# A nanobody against a PsbP C-terminal domain-containing protein

An aspartate sat at the centre of the site, on a helix where charged side chains mingled with alanines and leucine, with loops on either side. The target was a PsbP C-terminal domain-containing protein from Candidatus Coatesbacteria, possibly a single domain of it, and the binder was a 119-residue nanobody.

Target sequence: MRKALLILSALVLAASATTTGGGATGPTFSATIGGVAVDVVLPNEDWSKGTVSLNKFTINGPSSVIITVTPLTSAVGLDTTDMDALCKDKLAEKANAATTGTKVVVDKNSAGVTYALRSYESGGNVYFVGVSGTGTCGVMFYAKVPTAQKTSVQNALKSILGVVALSK

Starting nanobody: QVQLVESGGGLVQAGGSLRLSCAASGSIFSSAFAGWYRQAPGKQRELVATIYSGDAAEYADSVKGRFTISRDNAKNTVYLQMNSLKPEDTAVYYCRHFIDDDGLYGFYWGQGTQVTVSS

Predicted complex (target, then binder):
């Protein structure tokens, strides 16, 4: 009851932010990790803010999907090639395989944040790694999900990365 | 805390070989990706080779088939074997390590080592 009312109040205040386009229309929240303020717009009400700690927060999705978000300790001078290389490396590490994955997107979002997203499918699972940065700060997104959820999670990550804002 | 020590540069005649090494030191150092970049006089720094977790490697087109990146995780060292060297390979070579320190990620650069290929 009080949680739903607070959510509705936050949703109403965020309605003006969702009128700028970009596709994301769901709940909003902010978290600070590693000194980086991260402003998130979720795809819809089936997604929610998870746990938050000093150096990590999570985003919860349908069917127990968890996206983990961590800060980059150094993002100064990182360009889109560096962000894509981080995606390649983390996928290889997480999948324990000689892979660079499949490019999903490399772009600049509506808040001026550059980002990369890659996926790798193996063993009935899909690994996703996304990296976002401003040239002075950055964060990494990670999820491992069953293959049946590939499209849903890929679309959610594209939506989130497409509007996420970072400040330090 | 992490420091990168590069070695193996020098003067070599065209057609020759060099092996560059980049040893990372520090109290905590987990397996991560690493790469070699080079910068020739008057030019922008360019990526030469990258080695990722799981030992996948990528190369600039200009060095494919001649250069090989490898690593020894027990020694925290990344190598660049450079064969069939050409004068256009003359540059300062920089190693770069990405380190995953218990979920906090960081990038580190070496100070560079000169490679000069005489014709």
């Amino acid at each position: 009851m009080r949680k739903a009312l607070l959510i509705l109040s936050a949703l109403v205040l965020a309605a003006s932010a969702t009128t700028t386009g970009g596709g994301a229309t769901g709940p909003t929240f902010s978290a600070t990790i590693g000194g980086v303020a991260v402003d998130v717009v979720l795809p819809n009400e089936d997604w929610s803010k998870g746990t938050v700690s000093l150096n990590k927060f999570t985003i919860n999705g349908p069917s127990s999907v968890i996206i983990t978000v961590t800060p980059l300790t150094s993002a100064v001078g990182l360009d889109t090639t560096d962000m894509d290389a981080l995606c390649k490396d983390k996928l290889a590490e997480k999948a324990n395989a000689a892979t660079t994955g499949t490019k999903v997107v490399v772009d600049k979002n509506s808040a001026g944040v550059t980002y990369a997203l890659r996926s790798y499918e193996s063993g009935g699972n899909v690994y996703f790694v996304g990296v976002s940065g401003t040239g002075t700060c950055g964060v990494m997104f990670y999820a491992k999900v069953p293959t049946a959820q590939k499209t849903s999670v890929q679309n959610a990550l594209k939506s989130i990365l497409g509007v996420v804002a970072l400040s330090k | 805390q992490v420091q990168l020590v590069e070695s193996g540069g020098g003067l070599v005649q065209a057609g020759g070989s060099l092996r560059l090494s980049c040893a990372a030191s520090g109290s905590i150092f987990s397996s991560a990706f690493a790469g070699w970049y080079r910068q020739a006089p008057g030019k922008q720094r360019e990526l030469v080779a990258t080695i990722y977790s799981g030992d996948a490697a990528e190369y600039a087109d200009s060095v494919k088939g001649r250069f090989t990146i490898s690593r020894d995780n027990a020694k925290n060292t990344v190598y660049l074997q450079m064969n069939s060297l050409k004068p256009e390979d003359t540059a300062v070579y920089y190693c770069r390590h990405f380190i995953d320190d218990d979920g906090l990620y960081g990038f580190y650069w070496g100070q560079g080592t000169q490679v000069t290929v005489s014709s």

All structures were computed, and the effect of each mutation was inferred from how a prediction scored the interface, not from measurement. Numbering runs sequentially along each chain, without an antibody scheme.

That aspartate was the target's D89, met by the nanobody's CDR1 and CDR2, while CDR3 reached toward target T73, L78 and D82. Each new design was made from the best so far, called the working design, and compared with it.

## 1. F33I+E58H+Y105L

In the nanobody, F33 of CDR1 rested on target A85, L86 and D89, and E58 of CDR2 formed a salt bridge with K88. Y105 of CDR3 lay against L72, K90 and M140 and hydrogen-bonded to T73 and K90. Predicted affinity was much lower with the mutations, and no reliable pose emerged. Removing two aromatic rings and a negative charge together probably cost too much.

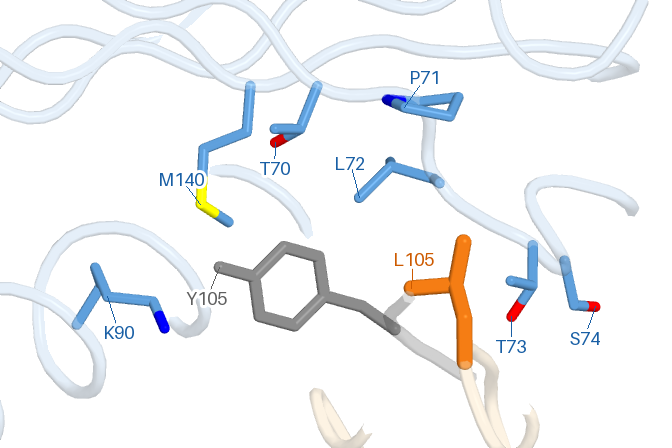
Y105L near target L72, T73, K90 and M140, laid onto the earlier pose, with the old side chain gray, the new one orange and target residues blue. The close-ups each come from a single predicted structure, whose polar contacts are dashed; the text follows the consensus of the predictions, so the two can differ.

## 2. A32V+S53V

Nanobody A32 only grazed target D89, whereas S53 hydrogen-bonded to it through both backbone and side chain and touched A92 and E93. This design came out far behind in the prediction and could not be placed with confidence. Valine has no hydroxyl to offer D89, and its branching may have crowded the backbone's approach.

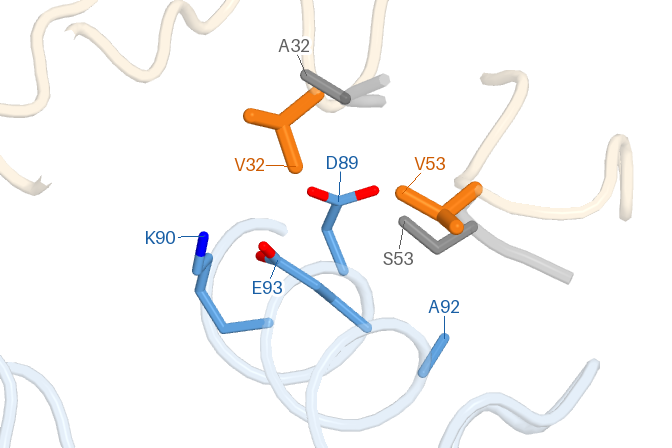
S53V and A32V beside target D89, K90, A92 and E93.

## 3. Y52V+G54P+L104S

The binder's Y52 spanned target A85, K88, D89 and T100, G54 brushed A97 and A98, and L104 leaned on T73. The design scored far below the working design, with no dependable pose. Valine cannot cover a tyrosine's area, and proline may have distorted the CDR2 turn.

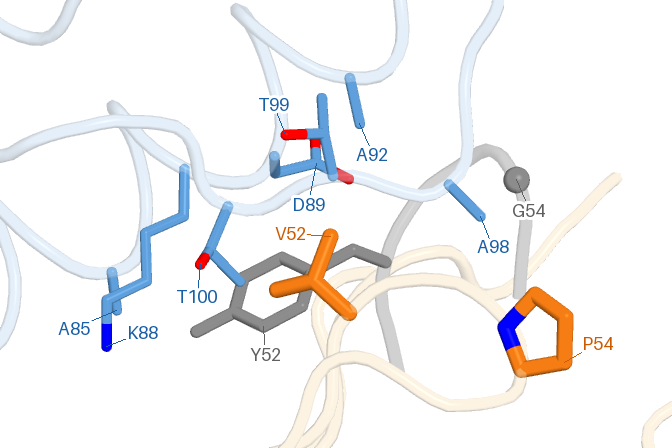
Y52V and G54P near target A85, K88, D89, A98 and T100.

## 4. E58T+R96Q+G103I

Nanobody E58 and R96 made salt bridges to target K88 and D82, respectively, while G103 lay at the edge of P71. By the score, the result was greatly inferior, and its placement was uncertain. Neutralizing both charged partners was the likeliest cause.

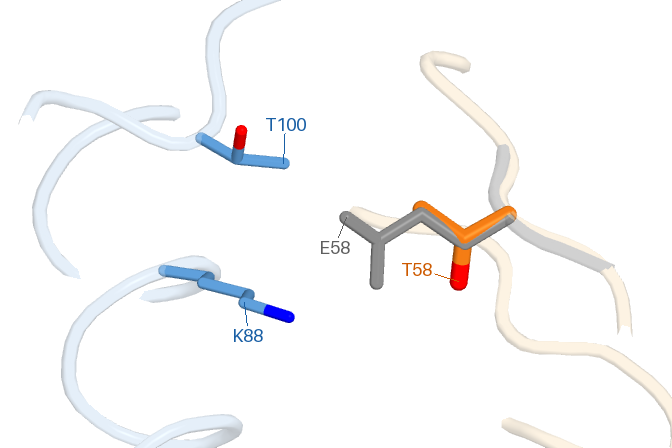
E58T laid onto the earlier pose, beside target K88 and T100.

## 5. S53Y+G54L+G106E

In CDR2, S53 bonded to target D89 and G54 scarcely reached A97 and A98. In CDR3, G106 skimmed T73. Predicted affinity was much higher, and this became the working design.

Y53 kept the backbone hydrogen bond to D89 and the packing on A92 and E93, and added a hydrogen bond to N96. L54 settled onto N96, A97 and A98, while E106 found no lasting partner. Elsewhere, nanobody E58 gained a hydrogen bond to T100, and Y105 lost its packing on L72 and its backbone-to-backbone bond with T73. Fuller coverage of the loop beyond the helix probably drove the gain, though no mutation was tested alone.

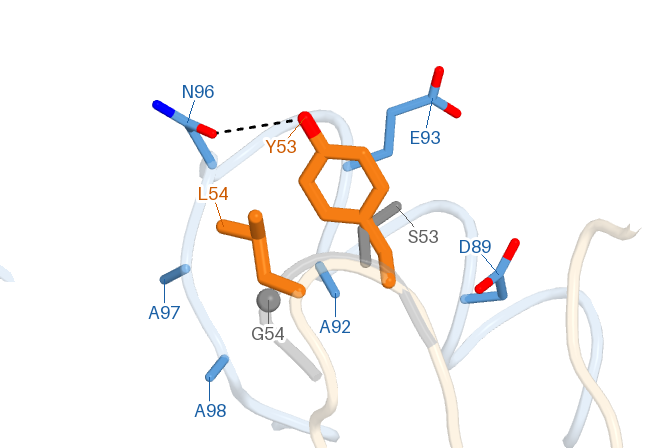
S53Y and G54L against target D89, A92, E93, N96, A97 and A98.

## 6. A32Y+E58D

Binder A32 had only glancing contact with target D89. E58 lay against K88 and T100, with a salt bridge to the first and a hydrogen bond to the second. The pair came out ahead in the prediction and was carried forward. D58 retained the salt bridge but gave up the other contacts, and Y32 merely grazed D89 and K90. The contacts did not explain the gain, but suggested that charge mattered more than reach at position 58.

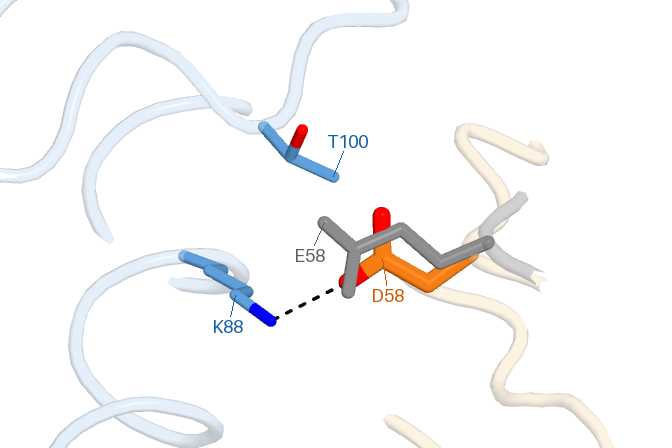
E58D beside target K88 and T100.

## 7. Y53F+G103N+F107H

Among its contacts, nanobody Y53 hydrogen-bonded to target N96. G103 paired backbone to backbone with S74, and F107 rested on L78 and D82. The mutations were predicted to be very harmful. F53 held its place on the helix but lost N96, N103 had no steady partner, and H107 only brushed V76. A new hydrogen bond from binder Y37 to D82 apparently could not offset the lost bonds and hydrophobic packing.

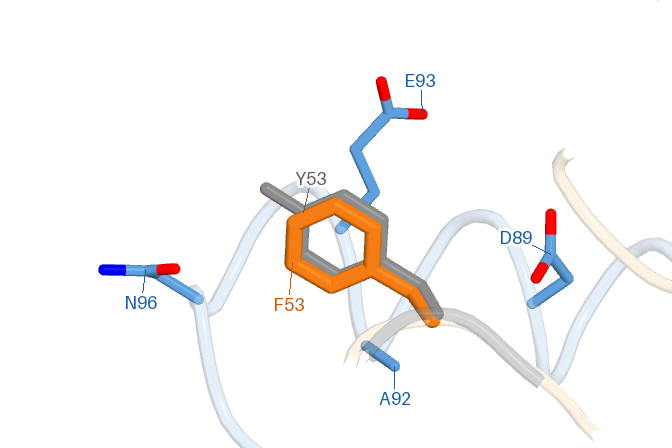
Y53F with target D89, A92, E93 and N96.

## 8. D100S+G103H+Y105D

Within CDR3, D100 by now had no stable contact, G103 bonded to the backbone of target S74, and Y105 lay on T73 and L86. This design scored below the working design. Neither S100 nor H103 engaged the target. D105 hydrogen-bonded to T73 and the S74 backbone but left L86, suggesting that polar bonds did not repay the loss of the ring and of G103's pairing.

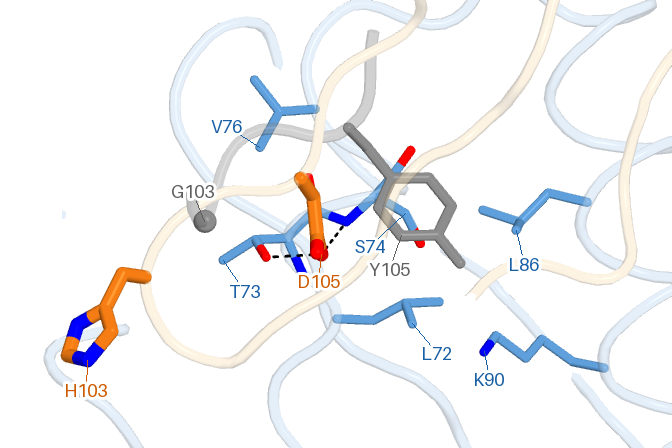
Y105D and G103H near target T73, S74, V76 and L86.

## 9. L54S+Y105I

The binder's L54 covered target N96, A97 and A98, and Y105 touched T73 and L86. Predicted affinity fell much lower, and no trustworthy pose was found. Serine probably left the alanine-rich loop uncovered, while isoleucine may have been a poor substitute for a flat ring.

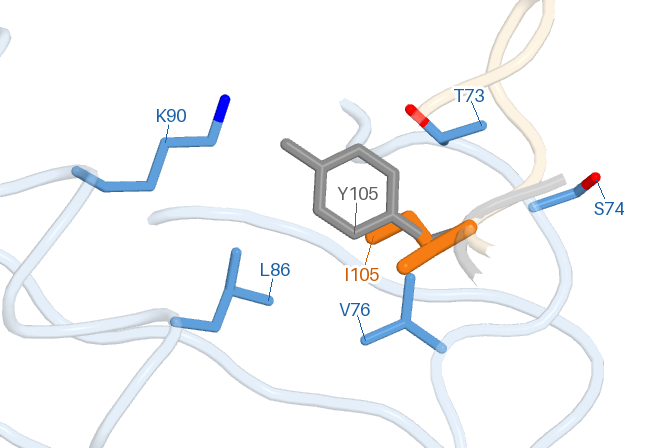
Y105I laid onto the earlier pose, near target T73, S74, L86 and K90.

## 10. Y52S+Y53P+F98G

Nanobody Y52 and Y53 together lined the target helix from A85 to E93, and F98 sat against D82. The design finished far behind in the prediction, without a settled pose. Three aromatic side chains had gone, and proline, lacking an amide hydrogen, could not donate a backbone hydrogen bond to D89.

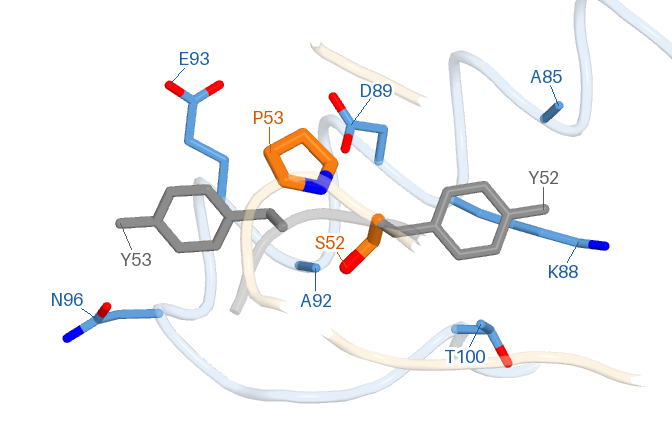
Y53P and Y52S laid onto the earlier pose, near target K88, D89, E93 and N96.

## 11. Y53F+D58Y+F98Y

Binder Y53 reached target N96, D58 paired with K88, and F98 touched D82. The outcome was far inferior by the score, and the complex could not be modelled confidently. Losing the charge opposite K88 was a plausible cause, as was losing the hydroxyl at position 53.

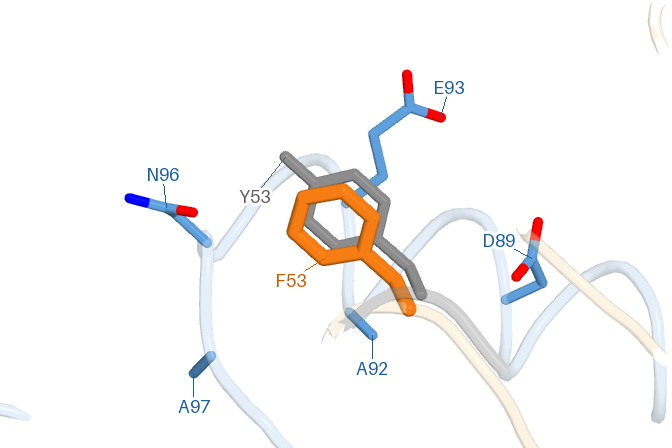
Y53F near target D89, A92, E93, N96 and A97.

## 12. A56T+D58N

In CDR2, A56 fitted against target A98 and T99, and D58 held the salt bridge to K88. These modest substitutions were predicted to be strongly harmful and left the pose unresolved. Asparagine keeps aspartate's shape without its charge, which pointed again to the salt bridge, although threonine may also have crowded the target loop.

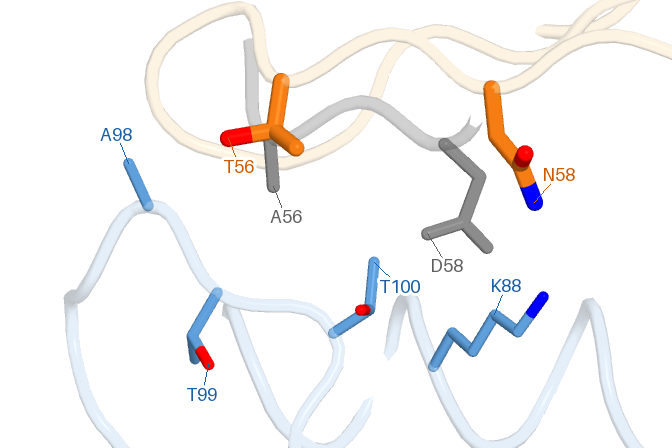
A56T and D58N near target K88, A98, T99 and T100.

## 13. F33P+F98A

Nanobody F33 covered target A85, L86 and D89, with F98 alongside on D82. The design scored far below the working design. P33 still met A85 and D89 but no longer L86, and A98 of the binder made no lasting contact. The smaller residues probably left the helix's nonpolar patch poorly buried.

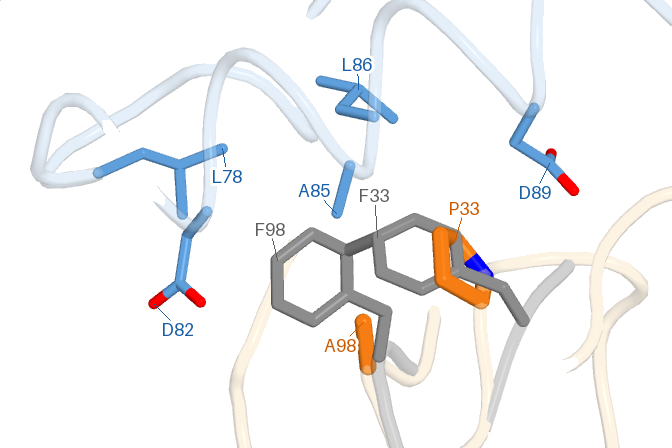
F33P and F98A facing target D82, A85, L86 and D89.

## 14. Y32K+Y53R+F107E

Binder Y32 lightly touched target D89 and K90, Y53 stretched from D89 to N96, and F107 lay on L78 and D82. Predicted affinity was far lower. R53 formed salt bridges with D89 and E93 but came close to the positive K90 and lost N96. K32 only grazed D89, and L54 slipped off A98. E107 traded hydrophobic packing for a negative charge beside D82, so repulsion may have outweighed the new ion pairs.

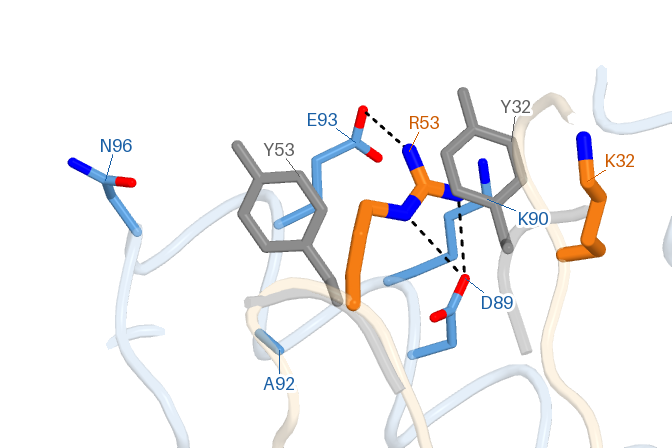
Y53R and Y32K near target D89, K90, E93 and N96.

## 15. D100H+G103N

Nanobody D100 had no regular partner, and G103 made its backbone bond to target S74. The mutations were predicted to be harmless but no help, so the working design stayed. H100 hydrogen-bonded to D89, and N103 to T70 and K90. Binder L104 regained T73, while Y105 regained L72 and a backbone bond to T73. CDR3 seemed to have exchanged one arrangement for an equivalent one, which also suggested that G103N alone did not account for design 7.

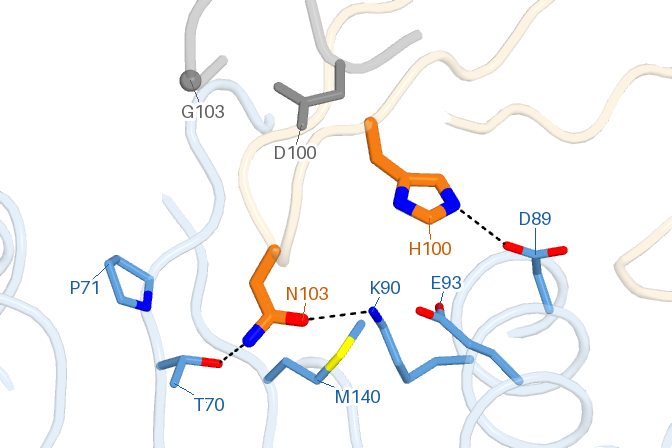
G103N and D100H near target T70, D89 and K90, with the old binder laid onto the new pose.

## 16. F33I+D58E+Y105H

The binder's F33 rested on target A85, L86 and D89, D58 paired with K88, and Y105 touched T73 and L86. The prediction put this design far behind. I33 lost A85, and H105 lost L86 despite hydrogen-bonding to T73 and packing on S74. E58 kept the salt bridge and had served in earlier working designs, making thinner coverage of the helix the likelier explanation.

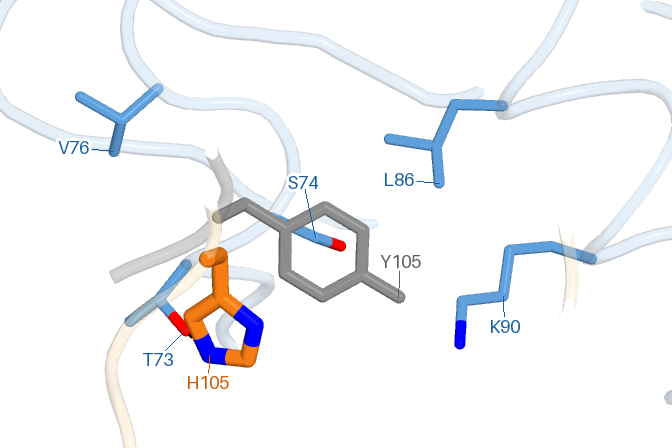
Y105H near target T73, S74, V76 and L86.

## 17. I28T+S30K+D102R

I28 and S30 in CDR1 and D102 in CDR3 all lacked steady contact with the target. The design scored far above the working design and replaced it. The new residues made no steady contact either, so direct interactions could not explain the gain. Added positive charge may have suited the acidic D82, D89 and E93 from a distance, or the loops may have been better shaped.

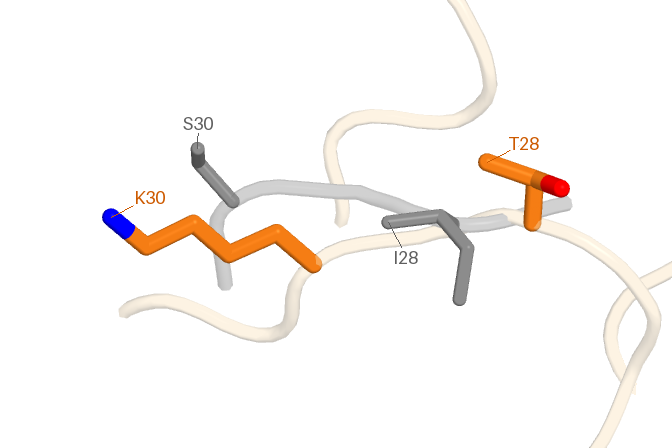
I28T and S30K, with no target residue close enough to be drawn.

## The final design and the site's preferences

Design 17 was the best overall. It carried I28T+S30K+A32Y+S53Y+G54L+E58D+D102R+G106E, had a confidently modelled interface, and far exceeded the starting nanobody in predicted affinity.

Final nanobody: QVQLVESGGGLVQAGGSLRLSCAASGSTFKSYFAGWYRQAPGKQRELVATIYYLDAADYADSVKGRFTISRDNAKNTVYLQMNSLKPEDTAVYYCRHFIDDRGLYEFYWGQGTQVTVSS

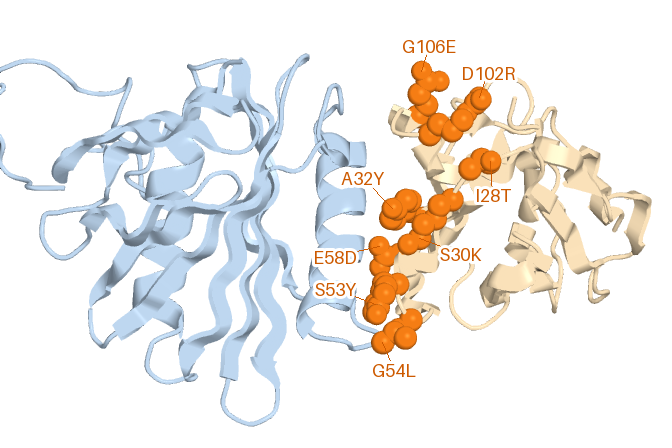
The final complex, with the target pale blue, the binder pale orange and the side chains that differ from the start as orange spheres.

The predictions favored broad aromatic coverage of the target helix, with nanobody F33 over A85, L86 and D89, Y52 from A85 to T100, and Y53 over A92 and E93. Position 53 kept its backbone hydrogen bond to D89 in every working design, although the bond to N96 was absent from the final model. Leucine at 54 and a small alanine at 56 suited the target loop from N96 to T99.

Complementary charges flanked this core: an acid at binder position 58 for K88, and R96 for D82. In CDR3, the favored designs kept F107 on L78 and D82, along with the rings of F98 and Y105, whose partners shifted and ended as S74 and, for Y105, T73. Positive residues at 30 and 102 accompanied a large gain without steady contact.

Since mutations always came in groups, these preferences remained inferences. The predictions disfavored shrinking the aromatic residues, neutralizing the salt bridges, putting proline in CDR2 or placing an acid next to D82, and new polar bonds did not compensate where packing was lost.